Designing a Minibinder Against NADH-Quinone Oxidoreductase Subunit E

The starting design is an 80-residue minibinder that lays two helices against its target, bacterial NADH-quinone oxidoreductase subunit E.

Target sequence: MLSQEALVEIDSEVAKYPEGQERAALLAALHIAQNECGWISVDMMTYIAGIFSLEPAKVAEVATFYTMYDLKPIGRHKISLCTNISCALRGSATITSHLQERLGIGFGETTEDGRFTLKEVECLAACGGAPAALIGTDYYENLTPQRIDEILETLD

Starting design: SREENKRELREVIRELRAVIRKLKRLKSATQKILDKVKAKKDDSKESKELIKTLKFVIDSYSRKIDDRRDRIEILRQMIQ

The two are predicted to dock like this:
């Protein structure tokens, strides 16, 4: 279910942690799996459990509690916007409306062509840079509708 | 053991429900602020933008609650 490169990366992360700290290595493994596959299915939870010699229930605890893990299929480009009140007061609602109109989708939805999913997050650790978004692993600050359009044109 | 695993998953469900309760309290508090702003019947641009912002935040709380409910359902299926 994962590439050899991903498995090597997981082994490297496991080696960083002493025995008894499987939770930290498990977080890294879930992150690696999500980066390769886009989301974490229940089948993937079982697969990762096998790698760690853990019950699938242990992996599910971590995957369901931490909201950074996507548990439903998503598009190729995940656009994450901060929607807490401080970000909303700094203009994130305007950027959200622009994205929803441009893409024809709401939060938690994926464009018909499978390119984009719009997600919301509680904090991007940069409310001072609002309106901000995380697109894939790239972080953008001080967004405007024009800047969003430029960024979207660069994404396949 | 199977029973120990089920107990652990139920604990995660309880934690997610606690998050839902907090989100519900925040949503209710924000709704009360929205109601007060609307009751002023202030037609200024600033008041209209505040109303729009408060509605946006309220909707965001609802979606965050729904996300946690979805995660709880996944856990319930695994306990079965």
């Amino acid at each position: 279910m994962l590439s050899q490169e991903a498995l090597v990366e997981i082994d490297s992360e496991v080696a960083k942690y002493p025995e008894g700290q499987e939770r930290a290595a498990l977080l890294a493994a879930l992150h690696i799996a999500q980066n390769e596959c886009g989301w974490i299915s229940v089948d993937m939870m079982t697969y990762i459990a096998g790698i760690f010699s853990l019950e699938p229930a242990k992996v599910a605890e971590v995957a369901t509690f931490y909201t950074m893990y996507d548990l439903k299929p998503i598009g190729r480009h995940k656009i994450s916007l901060c929607t807490n009140i401080s970000c909303a007061l700094r203009g994130s609602a305007t950027i959200t409306s622009h994205l929803q109109e441009r893409l024809g989708i709401g939060f938690g939805e994926t464009t018909e062509d499978g390119r984009f999913t719009l997600k919301e997050v509680e904090c991007l650790a940069a409310c001072g840079g609002a309106p901000a978004a995380l697109i894939g692993t790239d972080y953008y600050e001080n967004l405007t509708p024009q800047r969003i359009d430029e960024i979207l044109e660069t994404l396949d | 053991s199977r029973e120990e695993n089920k107990r652990e998953l139920r604990e995660v469900i309880r934690e997610l429900r606690a998050v839902i309760r907090k989100l519900k309290r925040l949503k209710s508090a924000t709704q009360k602020i929205l109601d007060k702003v609307k009751a002023k019947k202030d037609d200024s641009k600033e008041s209209k933008e505040l109303i729009k912002t408060l509605k946006f935040v309220i909707d965001s709380y609802s979606r965050k609650i729904d996300d946690r409910r979805d995660r709880i359902e996944i856990l319930r299926q695994m306990i079965q």

The binder's first helix runs past target Ala57, Glu61 and Phe65. The second stretches from a largely nonpolar patch around target Ala88, past acidic Glu120 and Glu122, to the backbone around Thr64. All structures and binding effects here are computed, so experiments might show something different. Each design applies a set of swaps to the incumbent, the best binder so far.

The first design is Val57→Phe/Arg63→Asn/Lys64→Gln/Asp67→Ser. Val57 touches target Ile85, Arg63 and Lys64 meet the acidic pair, and Asp67 grazes target Thr67. The binder bearing these swaps is predicted to stick about as well as the incumbent, which stays. Asn63 and Gln64 both hydrogen-bond to target Glu120, perhaps making up for Arg63's lost salt bridge.

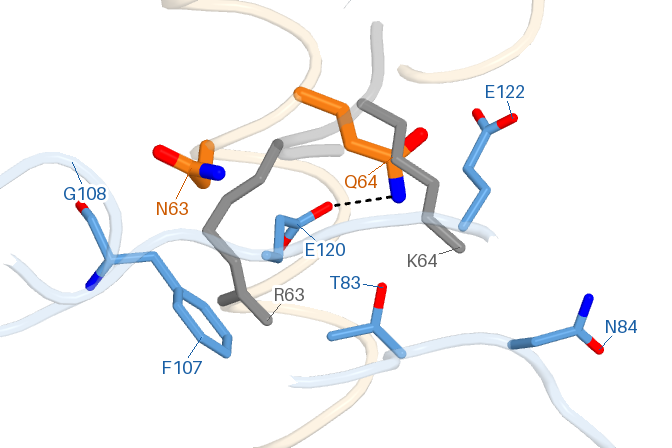
Arg63→Asn/Lys64→Gln near target Phe107, Glu120 and Glu122, with old side chains gray, new ones orange and target residues blue. Here and below, any dashes link polar atoms that lie close in one sampled model; the description keeps to bonds found in a majority of the models.

Next comes Leu16→Val/Phe56→Leu/Asp67→Glu/Arg71→Lys. Leu16 rests on target Phe65, Phe56 covers the nonpolar patch, and Arg71 hydrogen-bonds to the backbone around target Thr64. Following these swaps, predicted binding is essentially unaltered, and the incumbent stays. Val16 and Leu56 largely lose contact, while Lys71 still bonds to the Thr64 backbone. The contacts do not explain why the losses cost so little.

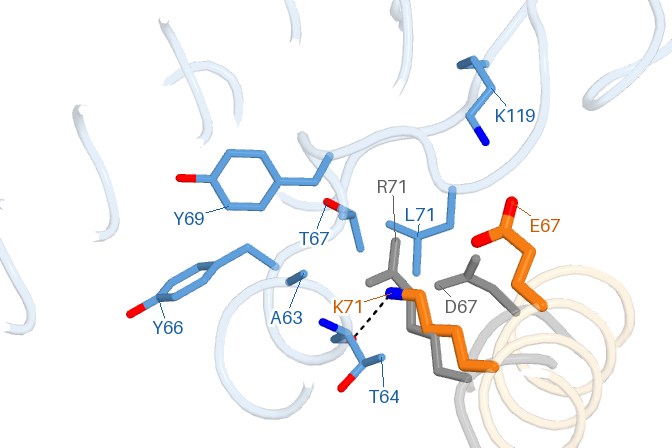
Arg71→Lys/Asp67→Glu beside target Thr64, Tyr66 and Thr67.

Leu16→His/Thr53→Ile changes the leucine on target Phe65 and a threonine on target Ala88 and Leu89. This variant is predicted to be by far the stronger binder and becomes the incumbent. His16 lies against target Thr64 and hydrogen-bonds to it, while Ile53 keeps the threonine's partners. Either the new bond or the better nonpolar match could account for the gain.

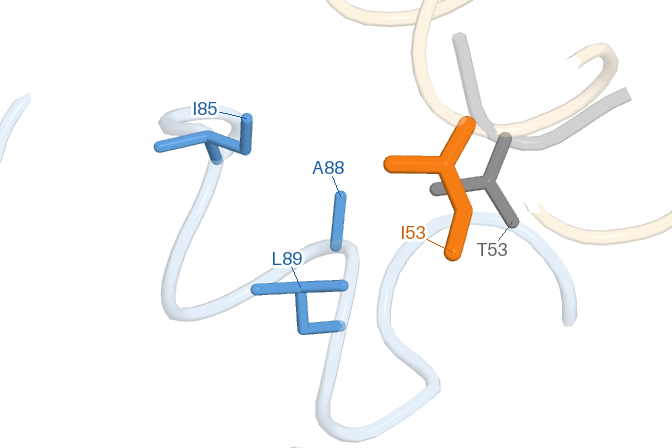
Thr53→Ile beside target Ile85, Ala88 and Leu89.

In Glu15→Tyr/Met78→Gly, the outgoing glutamate sits near the like charge of target Glu61, and the methionine lies on target Val42, Met45 and Ala60. This binder is expected to stick far worse than the incumbent. Tyr15 reaches target Phe65, but glycine has no side chain to cover the methionine's site, a likely source of the loss.

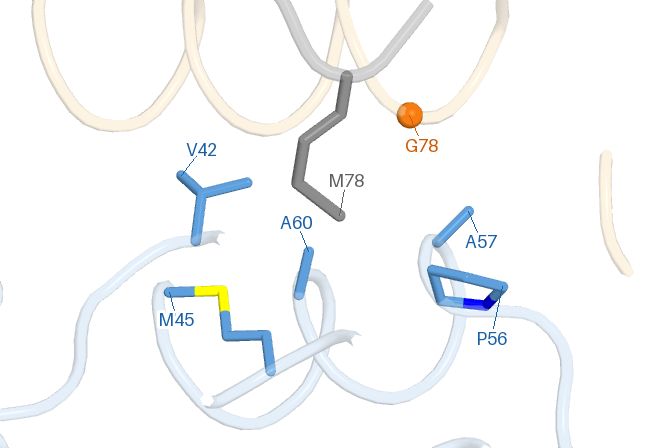
Met78→Gly beside target Val42, Met45 and Ala60.

Ile53→Thr/Lys64→Arg restores the threonine beside target Ala88 and replaces the lysine touching target Glu122. Computed binding is about unchanged, so neither swap is kept. Arg64 gains a salt bridge to target Glu122 and a hydrogen bond to target Thr83. This hints that His16 matters more than Ile53, unless the arginine masks a loss.

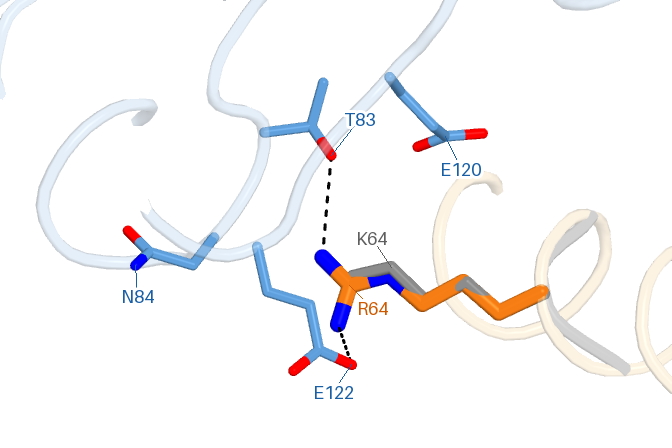
Lys64→Arg beside target Thr83 and Glu122.

Glu8→Asp/Ile53→Asn/Phe56→Leu/Arg63→Tyr alters the salt-bridge partners of target Lys58 and Glu120, along with two residues on the nonpolar patch. The variant is modelled as the weaker binder. Asp8 keeps its bridge, Tyr63 cannot, and Asn53 and Leu56 leave target Ala88. Uncovering the patch plausibly contributes, although Leu56 is tolerated in an earlier design.

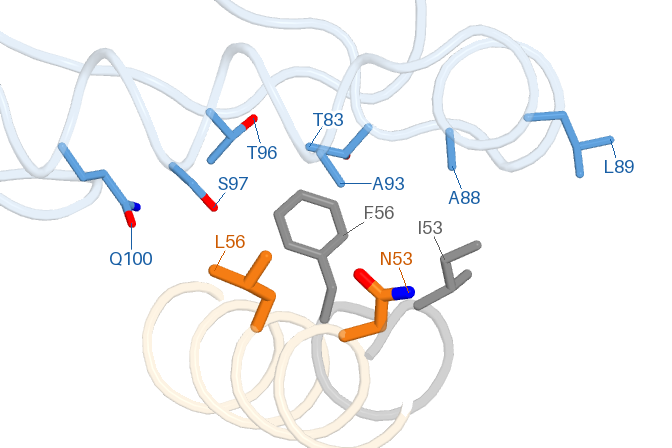
Phe56→Leu/Ile53→Asn near target Ala88, Leu89 and Ala93.

Val12→Ile/Arg63→Pro/Lys64→Ile/Arg68→Glu replaces a valine on target Glu61, both basic residues at the acidic pair, and an arginine skimming target Thr64 and Phe65. The resulting binder is predicted to hold about as well as the incumbent, which stays. Pro63 still touches target Phe107, and binder Asp67 gains a salt bridge to target Lys119. That may offset the lost bridge to target Glu120, though proline usually strains a helix.

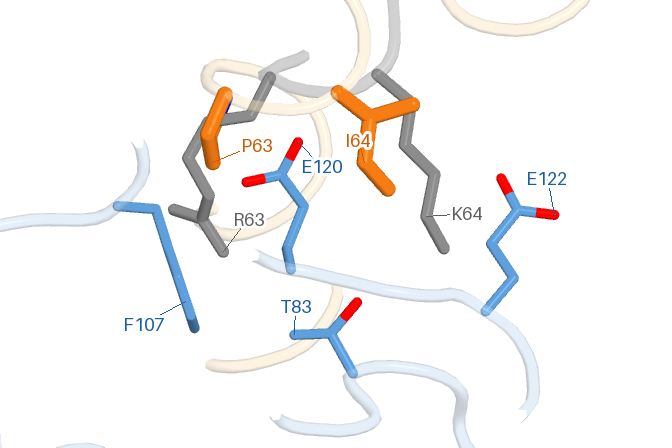
Lys64→Ile/Arg63→Pro near target Phe107, Glu120 and Glu122.

His16→Leu/Lys64→Gln exchanges the histidine bonded to target Thr64 and the lysine on target Glu122. Following these swaps, predicted binding is reduced. Leu16 returns to target Phe65, and Gln64 stays against Glu122. Since Gln64 appears earlier without evident cost, losing the histidine's hold on Thr64 is the likelier cause.

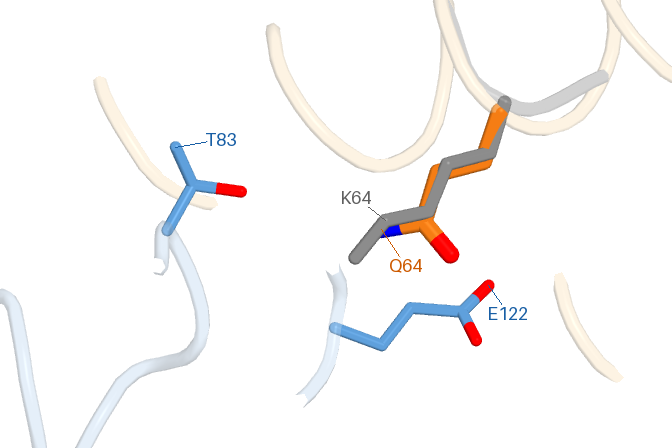
Lys64→Gln beside target Thr83 and Glu122.

Glu15→Asp/Met78→Ile shortens the acid near target Glu61 and replaces the methionine spanning target Val42, Met45 and Ala60. Against the incumbent, this is the weaker binder in the prediction. Asp15 touches target Phe65, while Ile78 retains only Val42. A shorter, branched side chain probably covers this site less well.

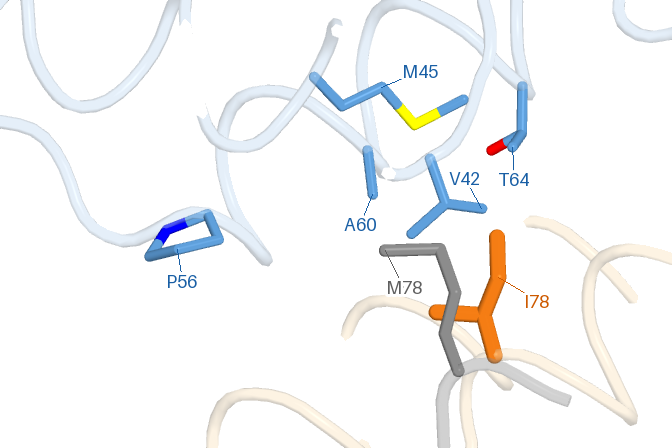
Met78→Ile beside target Val42, Met45 and Ala60.

In Lys6→Arg/Glu8→Gln/Val12→Ile/Lys64→Gln, Lys6 has no regular partner, and the others meet target Lys58, Glu61 and Glu122, respectively. The binder bearing these swaps is expected to stick much like the incumbent and is not adopted. Gln8 and Ile12 touch target Ala57, and Gln64 disengages. The salt bridge to target Lys58 appears dispensable.

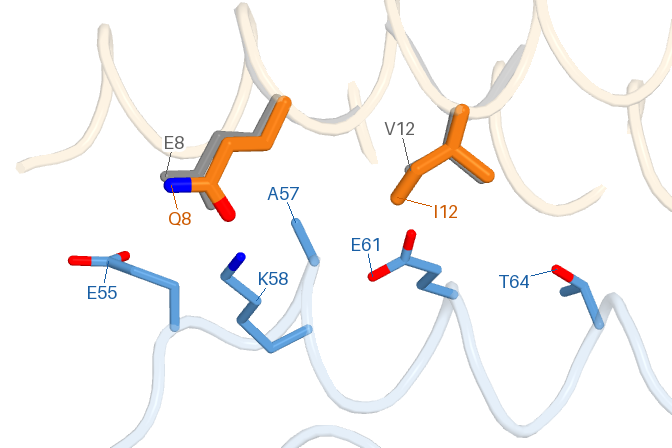
Val12→Ile/Glu8→Gln near target Ala57, Lys58 and Glu61.

Ile53→Glu/Arg63→Gly/Ile74→Val/Leu75→Arg changes residues along the second helix that touch target Leu89, Glu120, Leu71 and Thr64, respectively. Computed binding is greatly reduced. No reliable bound arrangement emerges, so new contacts cannot be read. Placing a charge on the nonpolar patch and loosening the helix with glycine are both possible causes.

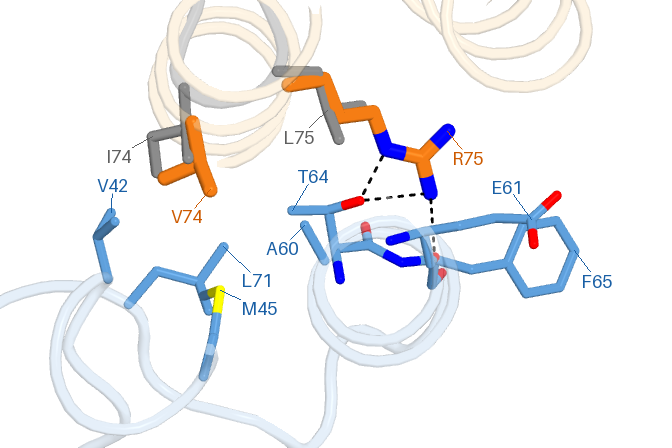
Leu75→Arg/Ile74→Val with target Ala60, Thr64 and Leu71.

In His16→Tyr/Val57→Thr/Ser60→Lys/Met78→Ile, the original residues meet target Thr64, Ile85, Thr83 and Met45, respectively, with Ser60 also bonding to target Glu120. This variant is predicted to be much the weaker binder. Tyr16 still bonds to Thr64 and Lys60 gains a salt bridge to target Glu122, but Thr57 leaves Ile85 and Ile78 misses Met45. Added polar contacts apparently fail to repay lost nonpolar packing.

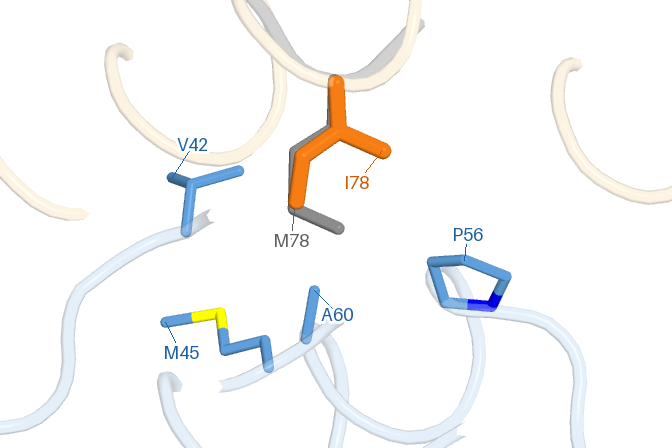
Met78→Ile among target Val42, Met45, Pro56 and Ala60.

Glu15→Met/Val19→Ile/Asp42→Ser/Leu75→Val replaces the acid near target Glu61, two residues without lasting contacts, and a leucine on target Thr64. The binder bearing them is predicted to stick better and becomes the incumbent. Met15 lies across target Glu61 and Phe65, and Ile19 joins it on Phe65. Ser42 stays out of contact, Val75 only brushes Thr64, and binder Arg68 now bonds to the target backbone there. Relieving charge repulsion while covering an aromatic ring is a plausible explanation, though no swap is isolated.

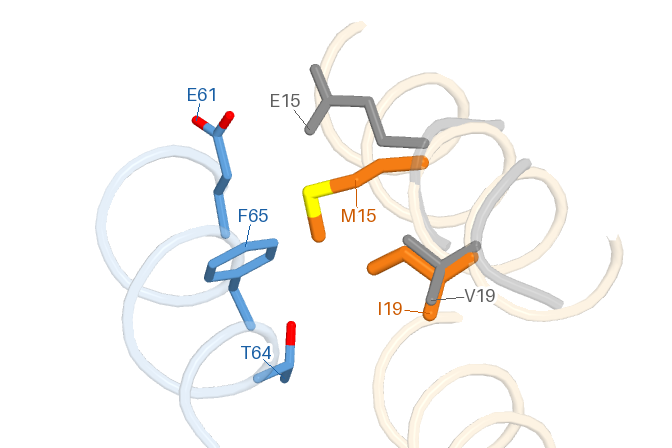
Glu15→Met/Val19→Ile beside target Glu61, Thr64 and Phe65.

Now take Ser1→Thr/Arg63→Ala/Arg71→Thr/Ile74→Phe. Ser1's backbone bonds to target Glu55, Arg63 pairs with target Glu120, Arg71 bonds to the backbone of target Thr64 and Tyr66, and Ile74 touches target Leu71. Following these swaps, predicted binding falls sharply, and the binder cannot be placed with confidence. Removing both arginines may take away too much anchoring, or the phenylalanine may fit poorly.

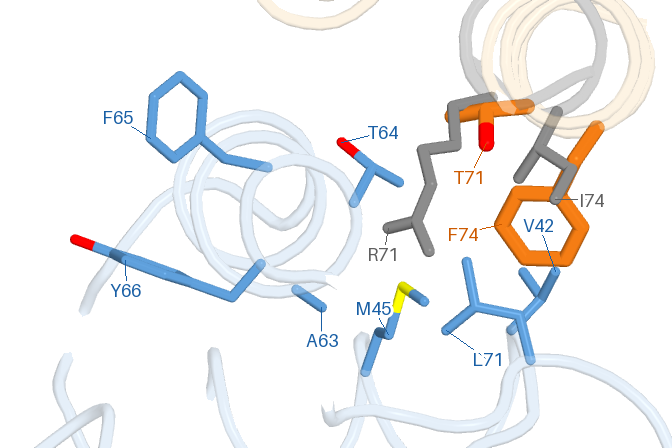
Arg71→Thr/Ile74→Phe with target Thr64, Tyr66 and Leu71.

Ile19→Met/Arg71→Gln changes the isoleucine on target Phe65 and that same backbone-binding arginine. The variant is modelled as a far weaker binder. Met19 keeps the Phe65 contact, whereas Gln71 rests on target Thor64 without the hydrogen bonds. Glutamine probably lacks the reach and charge that suit arginine to backbone carbonyls.

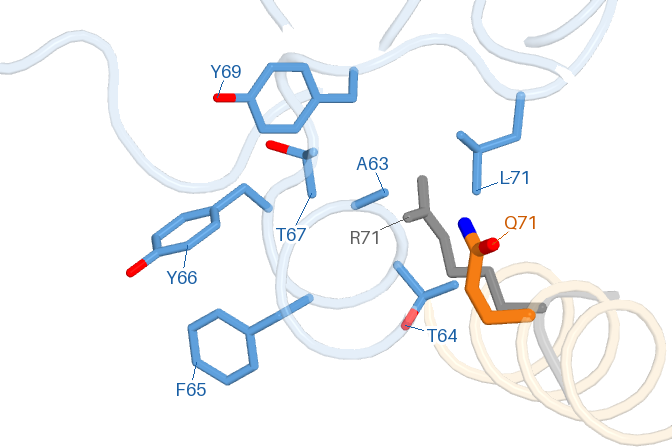
Arg71→Gln beside target Thr64, Tyr66 and Leu71.

In Glu8→Arg/Ile53→Val/Arg68→Gly/Ile74→Gln, the glutamate now only skims the target, the isoleucines touch target Leu89 and Leu71, and Arg68 bonds to the backbone of target Thr64 and Phe65. This binder is expected to stick far worse than the incumbent. Its placement is too uncertain to interpret, though a mid-helix glycine and a polar group facing Leu71 are reasonable suspects.

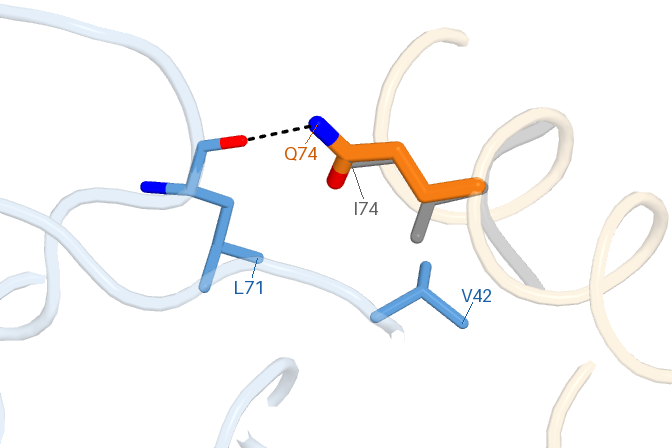
Ile74→Gln with target Val42 and Leu71.

Met15→Lys/Phe56→Leu/Arg63→Leu/Arg71→Glu alters the residues on target Phe65, the nonpolar patch, Glu120 and the Thr64 backbone, respectively. Afterward, computed binding is much reduced. Lys15 forms a salt bridge to target Glu61, but Leu56 touches only target Ala93, Leu63 loses its bridge, and Glu71 loses the backbone bonds. A carboxylate cannot donate hydrogen bonds to carbonyls, which likely contributes.

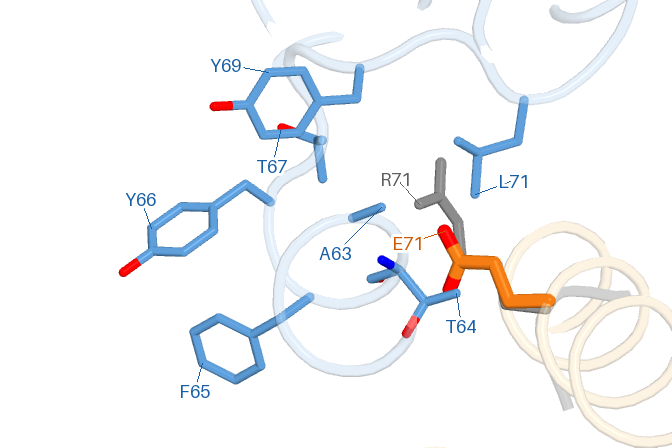
Arg71→Glu beside target Thr64, Tyr66 and Leu71.

Leu9→Tyr/Phe56→Ile/Arg63→Met/Arg68→Glu replaces a leucine on target Ala57, the ring on the nonpolar patch, and the arginines at target Glu120 and the Thr64 backbone. This variant is by far the weaker binder in the prediction. Tyr9 adds a bond to the Ala57 backbone, but Ile56 keeps only target Ala93, Met63 leaves Glu120, and Glu68 has no partner. Positions 56, 63 and 68 all tolerate change in earlier designs, so the losses may be cumulative.

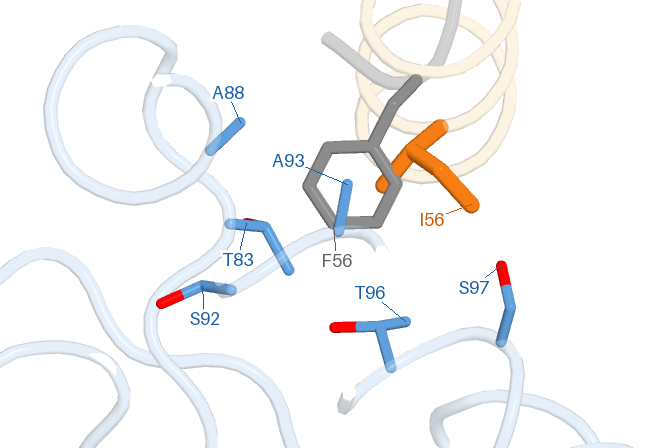
Phe56→Ile among target Thr83, Ala88, Ala93 and Thr96.

Leu9→Trp/Val12→Tyr/Phe56→Met/Val75→Leu enlarges residues at target Ala57, Glu61 and Thr64 and exchanges the ring on the patch. The binder bearing these swaps is predicted to stick worse than the incumbent. Tyr12 and Leu75 gain contacts, but Trp9 leaves Ala57, Met56 misses target Thr83 and Ala88, and the binder's amino terminus releases target Glu55. The added bulk may displace the first helix.

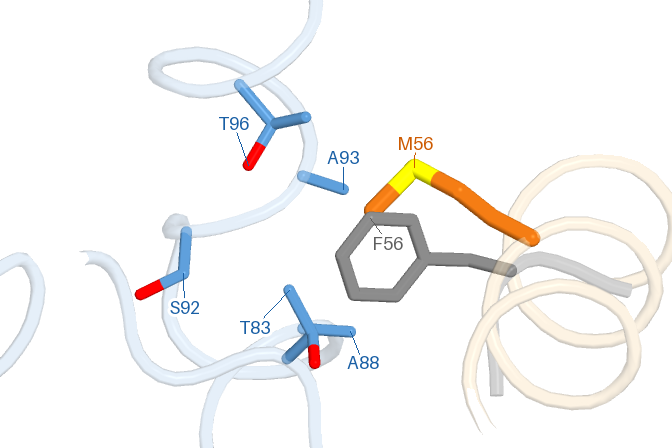
Phe56→Met among target Thr83, Ala88, Ala93 and Thr96.

The best design overall therefore carries Glu15→Met/Leu16→His/Val19→Ile/Asp42→Ser/Thr53→Ile/Leu75→Val. It is predicted to bind far better than the start, with a confidently modelled interface.

Final design: SREENKRELREVIRMHRAIIRKLKRLKSATQKILDKVKAKKSDSKESKELIKILKFVIDSYSRKIDDRRDRIEIVRQMIQ

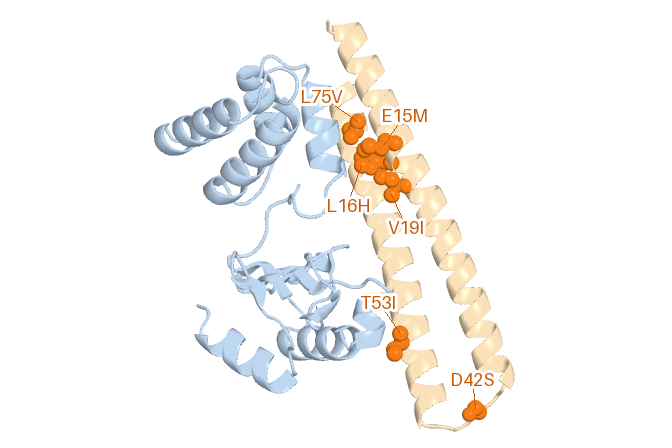
The final complex, with the target pale blue, the binder pale orange and side chains that differ from the start as orange spheres.

On the binder's first helix, the predictions favor histidine at 16 to hydrogen-bond with target Thr64, and nonpolar side chains at 15 and 19 over target Phe65. On the second, they favor Ile53, Phe56 and Val57 across the patch around target Ala88, a small polar Ser60 by target Thr83, Ile74 on target Leu71, and a long, flexible Met78 by target Val42. Binder position 71 appears to need a long, positive hydrogen-bond donor for the target backbone: arginine, with lysine tolerated in one design. Binder positions 8, 63 and 64 are more forgiving, despite their salt bridges in some models.

The predictions disfavor glutamine or glutamate at 71, glycine or isoleucine at 78, an acid at 15, bulky rings at 9 and 12, and stripping several contacts from the second helix at once. Because the swaps come in groups, each preference is an inference. Together they suggest that this target rewards covered nonpolar surfaces and hydrogen bonds around its Thr64 more than additional salt bridges.